Mutating a nanobody against an Imm42 family immunity protein

The starting design was a 125-residue nanobody, modelled against an Imm42 family immunity protein from Pseudomonadota with both its CDR loops and its framework at the interface.

Target sequence: MIIGDTSKIAVQLEYIIDLLSPSGMFNFIIDEELIPGKGTVTDLYTVITFLKTSLIEGKQRLKVNLITDIGNIPLSNLDFSDGGHESLIYLDLGELANRGQVFYLGFDGEEERLIFSLDNEETYQEKRYPRGTIEQLINSLPEPSNLRIIRKNQMITTTDVVY

Starting nanobody: QVQLVESGGGVVQPGRSLRLSCAASGSTFIIHSMGWYRQAPGKQRELVASIEGLLGITNYADSVKGRFTISRDNSKNTMYLQMNSLKPEDTAVYYCYAFIEDLDDIENPGPHLYWGQGTQVTVSS

Predicted complex (target, then binder):
Amino acid sequence: MIIGDTSKIAVQLEYIIDLLSPSGMFNFIIDEELIPGKGTVTDLYTVITFLKTSLIEGKQRLKVNLITDIGNIPLSNLDFSDGGHESLIYLDLGELANRGQVFYLGFDGEEERLIFSLDNEETYQEKRYPRGTIEQLINSLPEPSNLRIIRKNQMITTTDVVY
Amino acid sequence: QVQLVESGGGVVQPGRSLRLSCAASGSTFIIHSMGWYRQAPGKQRELVASIEGLLGITNYADSVKGRFTISRDNSKNTMYLQMNSLKPEDTAVYYCYAFIEDLDDIENPGPHLYWGQGTQVTVSS
């Protein structure tokens, strides 16, 4: 299934293995690229849940500690060697981060800054979206406990959301 | 109510070993996936190791591969992290987590994410 807007940012989600934990593909779609792509299989419980909870916890941390938004600080002026900038929310992708896929979310007025590395934090790039874009995408991901593999004639035929 | 309890943390010299334990208890439950996160002061939380699903598929951070081993004993509802060849950069609070389906909660069994309280590991000379 595809969630979000493929012309901006989306998630490809495919549930493949149902052996007590939903395993499958989780890919961001950014500029027509699948990230991480390459048929990477991961535990969808961990990726979806930690992504959602890291967003909630990160926003609460900024609010409670009265941390100023990152604003328009240029990407070249950010230092990630010391755990990243305090004004950024670390988007926790679990084992995908161990594969070099590291993502942060920041705010600049009416924009969201998606700041990410695909190469174990050796280089960083940025995409800007209207405020709410990344938050809505992450919040719209299905709860992993509601994912089902539909089996027809002992074959896995689709990924679905069950209420 | 399901609880996760960590044990086995402490202060050790570089090159030594520790074994962390994480035991689940409280209700009738099914554990779907478990793992260890660590967080050092001023650093982001890092997924150290996980053991996932019925097949027990393991995943490790690159920084610990070959030194740390995750395992579980389903008869005891306990997960272990064997930490060998400890280095100063392994100093952190280690948190176990688990996705647990609480079968005593008929209306909302999950699985849901549970966290332990954390256990300190300090590696210093």

Numbering runs sequentially along each chain, not by an antibody scheme. All structures and changes in binding were computed, not measured.

The nanobody's Tyr97, Phe99 and Leu113 in CDR3, with framework Trp115, covered a helical patch formed by the target's Tyr45, Thr46, Thr49 and Phe50. CDR1 and CDR2 met the target's Leu19 and Leu20. Framework Tyr37, Arg45 and Leu47 made polar contacts with the target's Asp92, Glu57 and Asn98, respectively.

Step 1. A quick pass on L113F predicted that it badly hurt binding. Leu113 had packed against the target's Thr49 and Phe50, whereas the variant could not be placed reliably on the target. A rigid aromatic ring may have been too bulky there. The starting design remained the current lead.

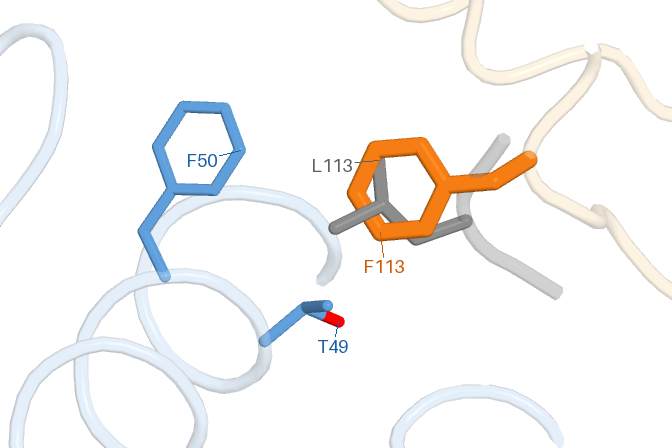
L113F beside the target's Thr49 and Phe50, with the old side chain gray, the new one orange and target residues blue. Dashes in these pictures mark polar contacts in a single prediction; the text goes by what most predictions agree on, which may be fewer bonds.

Step 2. In this binder, E52R with L113D sharply reduced predicted binding. Glu52 in CDR2 had sat near the like charges of the target's Asp43 and Glu95, so arginine was chemically reasonable. Aspartate, however, put a charge where leucine had covered the target's Phe50. No trustworthy complex emerged to separate the effects, and the pair was dropped.

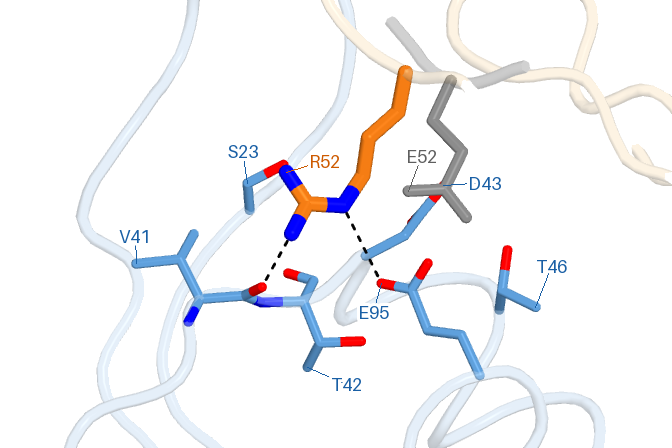
E52R with the target's Ser23, Asp43 and Glu95.

Step 3. The model suggested that F99A with G110A left affinity far lower than before. Phe99 had spanned the target's helical patch, while Gly110, also in CDR3, only grazed the target's Ser145. The variant's placement was uncertain. Losing the ring was a plausible cause, though alanine at 110 could also have constrained the loop. Neither was kept.

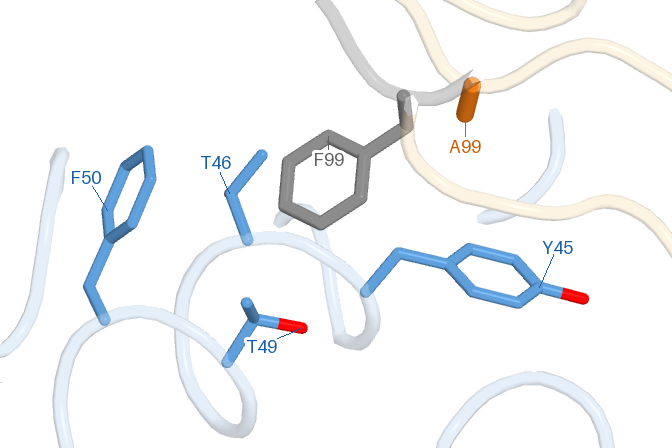
F99A with the target's Tyr45, Thr46, Thr49 and Phe50.

Step 4. The S33T and E101R variant was expected to bind more tightly than the current lead, and replaced it. Ser33 in CDR1 had only brushed the target's Asp43; threonine packed on it and formed a hydrogen bond. The nanobody's Asn59 gained a hydrogen bond to the target's Asn98, while its Tyr97 left Thr46. CDR3 position 101 made no lasting contact either way, but its charge reversal might have suited this acidic target, so credit could not be assigned.

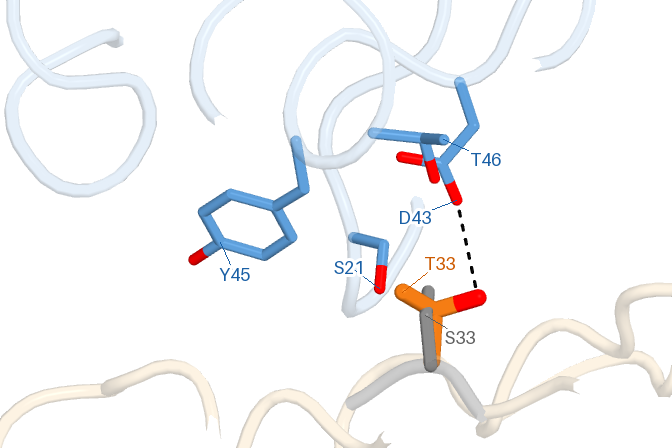
S33T with the target's Ser21, Asp43, Tyr45 and Thr46.

Step 5. The predicted effect of L55M was that binding got neither stronger nor weaker. Both side chains at this CDR2 position rested on the target's Leu19, suggesting that either greasy residue would serve. The nanobody's Asn59 lost its bond to Asn98 without evident cost. Leucine stayed.

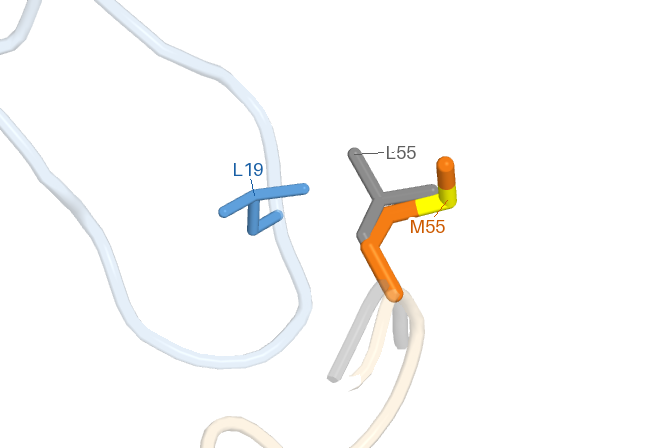
L55M with the target's Leu19.

Step 6. With T33V, E52P, I57V and L113I, the modelled grip on the target loosened. Val33 still packed on the target's Asp43 but had no hydroxyl to bond with it. Pro52 gave up glutamate's faint contacts, CDR2 position 57 stayed clear of the target, and Ile113 preserved leucine's packing. The missing hydrogen bond or proline's backbone constraint could have been responsible. The set was discarded.

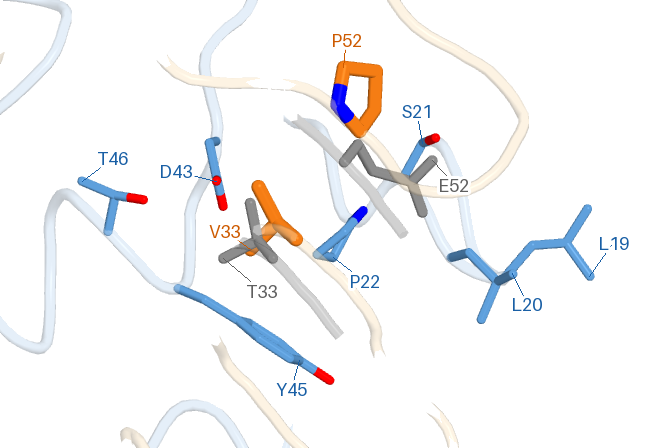
T33V and E52P with the target's Leu19, Leu20, Ser21 and Asp43.

Step 7. A first look at F99L predicted that it hurt binding. Of the helical patch that phenylalanine had covered, leucine reached only the target's Tyr45. The nanobody's His32 also slipped off Tyr45 and its Asn59 lost the Asn98 bond, although framework Lys43 gained a salt bridge to the target's Asp82. A flat ring seemed to suit this site better, and Phe99 stayed.

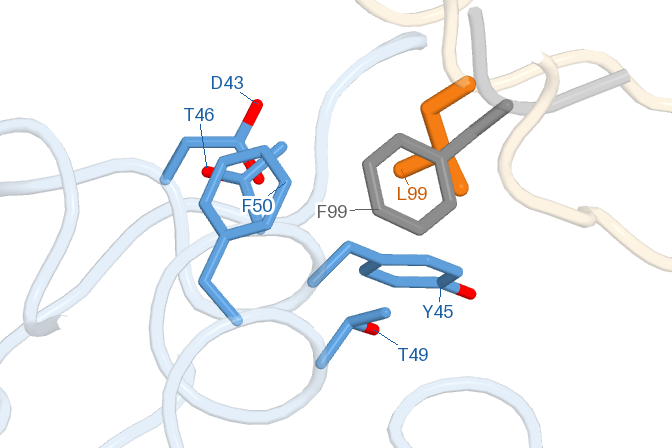
F99L with the target's Tyr45, Thr46, Thr49 and Phe50.

Step 8. In this binder, E52R with L113W greatly reduced computed binding. Arg52 hydrogen-bonded to the target's Ser23 and formed a salt bridge with Glu95, but Trp113 kept only Thr49, losing Phe50. The nanobody shifted, and its Leu47 and Asn59 lost their hydrogen bonds to the target's Asn98. As in step 1, bulk at 113 was the suspect. The current lead stood.

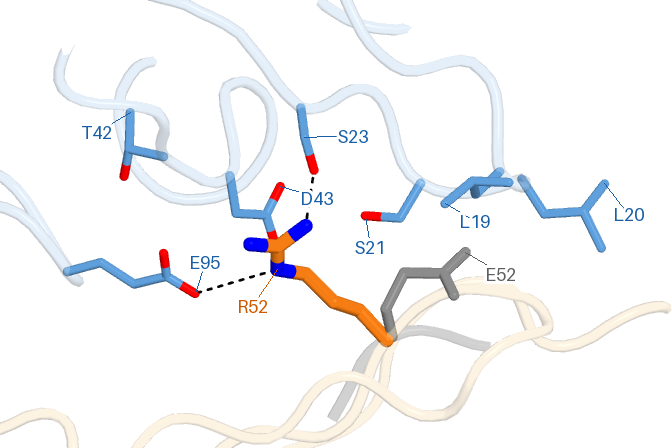
E52R with the target's Ser23, Thr42, Asp43 and Glu95.

Step 9. The model put affinity far lower than before after T33N with G53R. Asn33 retained the hydrogen bond to the target's Asp43 but not the packing. In CDR2, Gly53 had skimmed the target's Leu20, and arginine found no steady partner. The bonds to the target's Asn98 disappeared again, though the local contacts did not explain so large a drop. Both mutations were set aside.

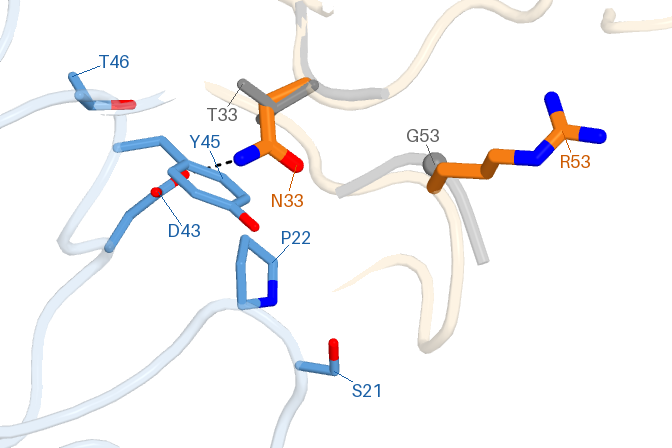
T33N and G53R with the target's Ser21, Pro22 and Asp43.

Step 10. The E52R variant was predicted to bind more tightly than the current lead, and took its place. Where glutamate had hardly touched the target, arginine hydrogen-bonded to Ser23, packed on Asp43 and formed a salt bridge with Glu95. The nanobody's Leu54 also regained a backbone hydrogen bond with the target's Leu19. A long, positive side chain apparently suited this acidic patch. The result also pinned the loss in step 8 on L113W and cast suspicion on L113D in step 2.

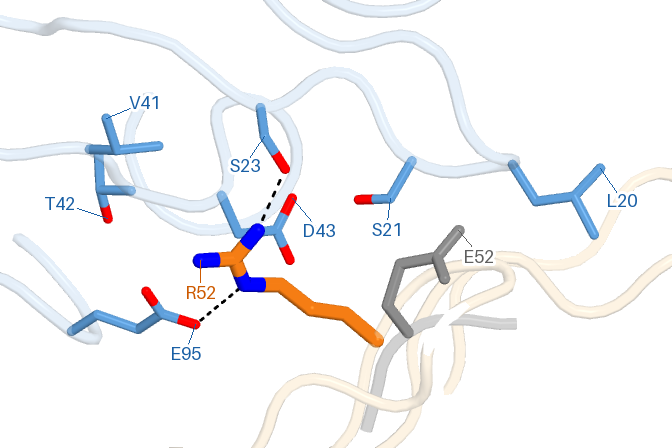
E52R with the target's Ser21, Ser23, Asp43 and Glu95.

Step 11. The computed effect of T33R, R52V, G53L and F99M was that binding got much weaker. Arg33 formed salt bridges with the target's Asp43 and Glu95, but Val52 lost all of arginine's contacts and Leu53 found none. Met99 held the target's Tyr45 and Thr46 but not Thr49. Backbone bonds to the target's Leu19 and Asn98 vanished, while one to Tyr45 appeared. Moving the positive charge to 33 did not rescue this combination, which was dropped.

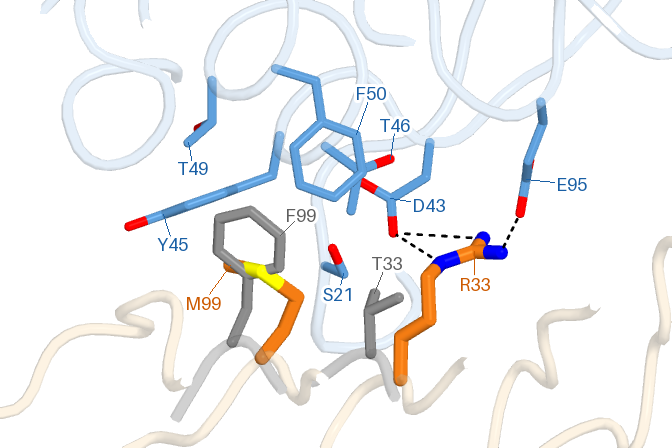
F99M and T33R with the target's Asp43, Tyr45, Thr46 and Glu95.

Step 12. The predicted grip of the I30R and H32Y variant loosened greatly. In CDR1, Arg30 packed on the target's Leu20, which isoleucine had only grazed. Tyr32 still lay against Leu20 and Tyr45 but lacked histidine's hydrogen bond to the Leu20 backbone. The nanobody's Arg52 gained a bond to Ser21, and its Asn59 lost the one to Asn98. Histidine's bond may have mattered, although it was not tested alone. Neither mutation was retained.

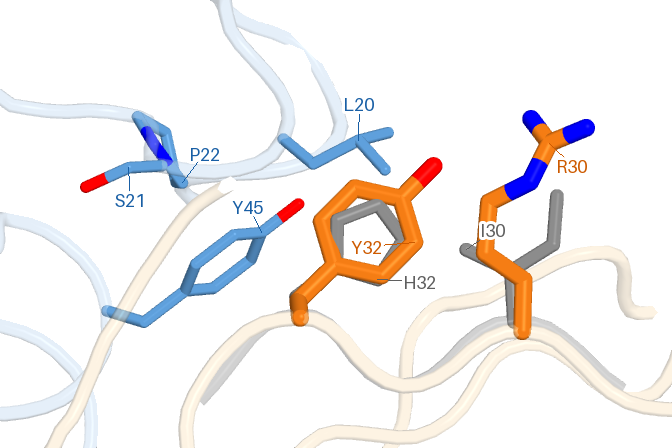
H32Y and I30R with the target's Leu20, Ser21, Pro22 and Tyr45.

Step 13. A quick pass on R52K, L54Y, N59M and F99Y predicted severe harm to binding. The original residues had engaged the target's Ser23 and Glu95, Leu19 and Leu20, Asn98, and the helical patch, respectively. Lysine offers fewer hydrogen-bond donors than arginine, and methionine lacks asparagine's amide. With no dependable binding arrangement, however, blame could not be divided. The current lead was unchanged.

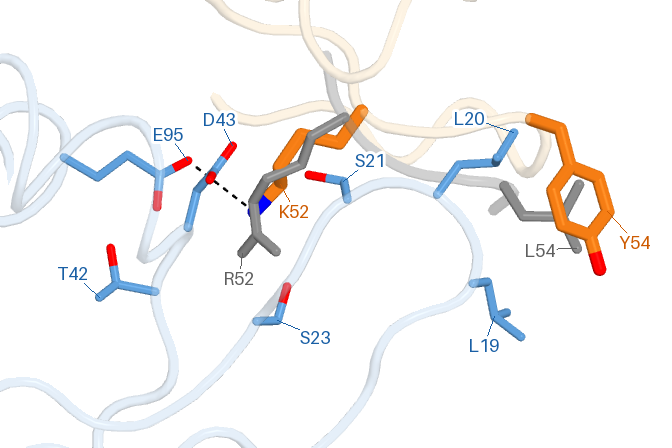
R52K and L54Y with the target's Leu19, Leu20, Ser23 and Glu95.

Step 14. In this binder, S50H with F99M reduced predicted binding. In CDR2, His50 preserved serine's hydrogen bond to the target's Glu95 and added packing. Met99 kept only the target's Tyr45, while the nanobody's Thr33 and Leu113 picked up Thr46 and Thr49. The decline echoed the ring's removal in step 7, though histidine could have contributed. The pair was not kept.

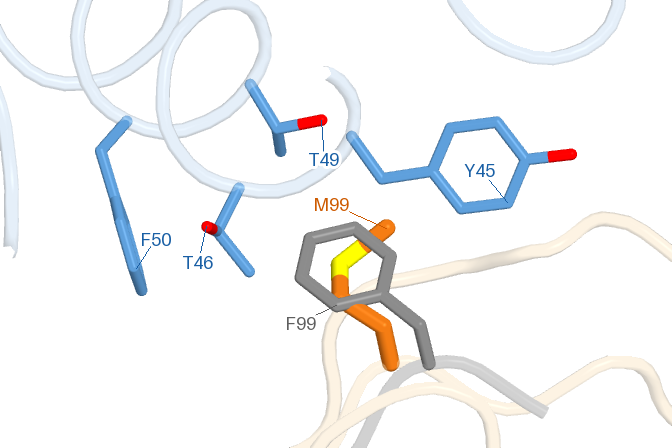
F99M with the target's Tyr45, Thr46, Thr49 and Phe50.

Step 15. The model suggested that F99Y with P111G left affinity about where it was. Tyr99 packed only on the target's Tyr45, with the nanobody's Leu113 taking up Thr49. In CDR3, Gly111 gave up proline's contact with Tyr45 and just brushed Ser145. Leu99 and Met99 had narrowed their contacts similarly, so aromatic character may have mattered more than reach. The current lead stayed.

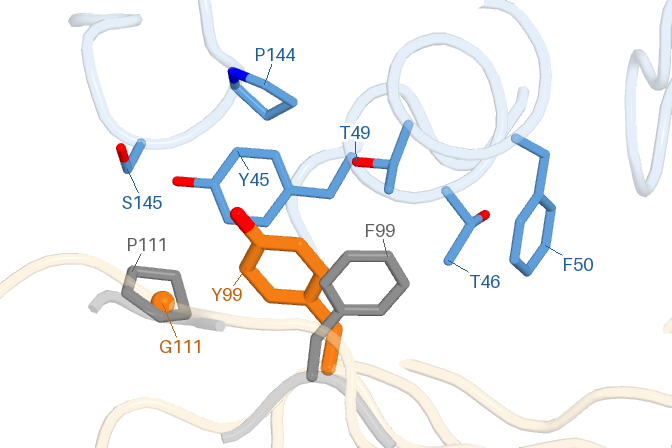
F99Y and P111G with the target's Tyr45, Thr49 and Ser145.

Step 16. The T33S, G53D, F99Y and P111G variant was expected to bind more tightly, and became the current lead. Asp53 hydrogen-bonded to the target's Ser21 and Ser23, Ser33 kept the bond to Asp43, and Arg52 added packing on Pro22. Tyr99 and Gly111 behaved as in step 15, while the nanobody's Leu54 and Leu55 released Leu19. That comparison pointed to T33S and G53D. Aspartate accepting bonds from serine hydroxyls was the likelier explanation, but it was not isolated.

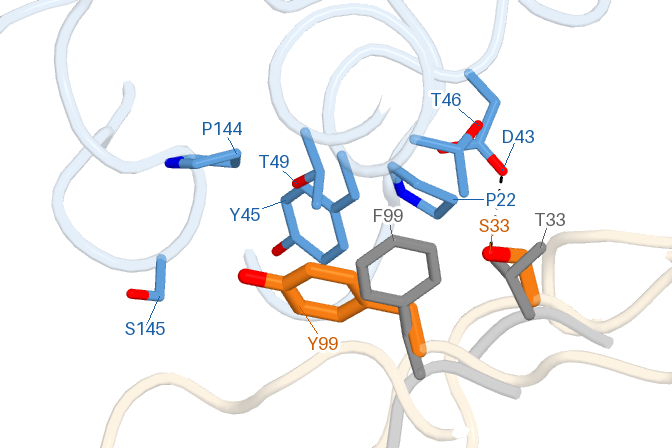
F99Y and T33S with the target's Asp43, Tyr45, Thr46 and Thr49.

Step 17. The predicted effect of D53E, Y97N, Y99V and G110A was that binding got far weaker. Glutamate lengthened the side chain that had bonded to the target's Ser21 and Ser23. The tyrosine substitutions removed rings from the target's Tyr45, Thr46 and Phe50, and alanine replaced the glycine near Ser145. The complex was too uncertain to show which mattered, and none was adopted.

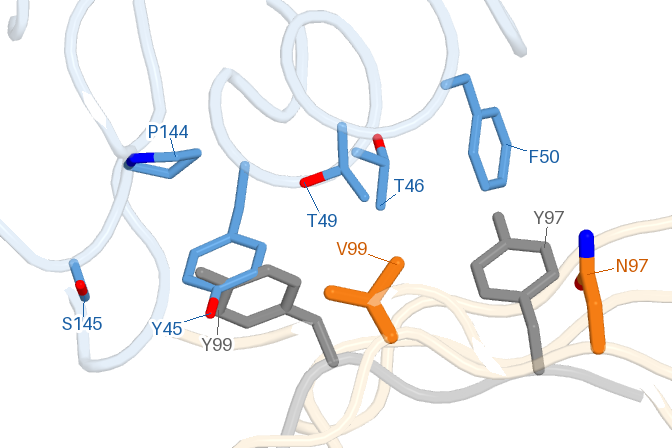
Y99V and Y97N with the target's Tyr45, Thr46, Thr49 and Phe50.

The best design came from step 16, with a confidently modelled interface and far stronger predicted binding than the start. It carried E52R, G53D, F99Y, E101R and P111G, with position 33 back to serine.

Final nanobody: QVQLVESGGGVVQPGRSLRLSCAASGSTFIIHSMGWYRQAPGKQRELVASIRDLLGITNYADSVKGRFTISRDNSKNTMYLQMNSLKPEDTAVYYCYAYIRDLDDIENPGGHLYWGQGTQVTVSS

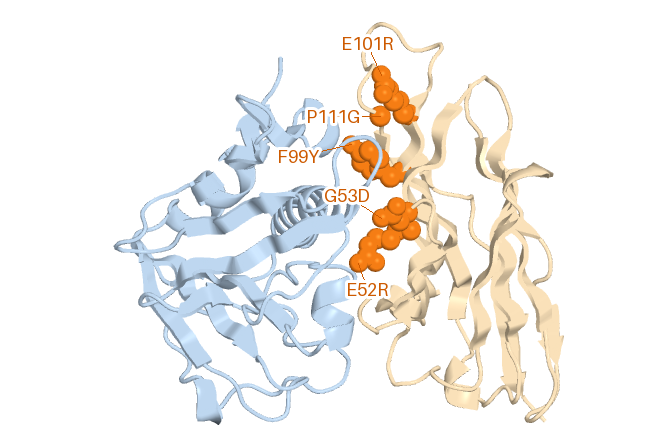
The final complex, with the target pale blue, the nanobody pale orange and side chains that differ from the start as orange spheres.

For this target, the predictions favored hydrophobic cover over its Tyr45 to Phe50 patch: leucine at nanobody position 113 and an aromatic ring at 99, alongside Tyr97 and Trp115. At the neighboring polar surface, they most clearly favored Arg52, reaching the target's Ser23 and Glu95. With less certainty, they favored Asp53 against the target's Ser21 and Ser23, a small hydroxyl side chain at 33 against Asp43, and His32 against the Leu20 backbone. Framework Tyr37, Arg45 and Leu47 held the target's Asp92, Glu57 and Asn98 but were never varied.

The predictions argued against large aromatics at 113 and against giving up the ring at 99. Charge at 113 and bulky residues at 53 also looked best avoided, although they were tested only alongside other mutations.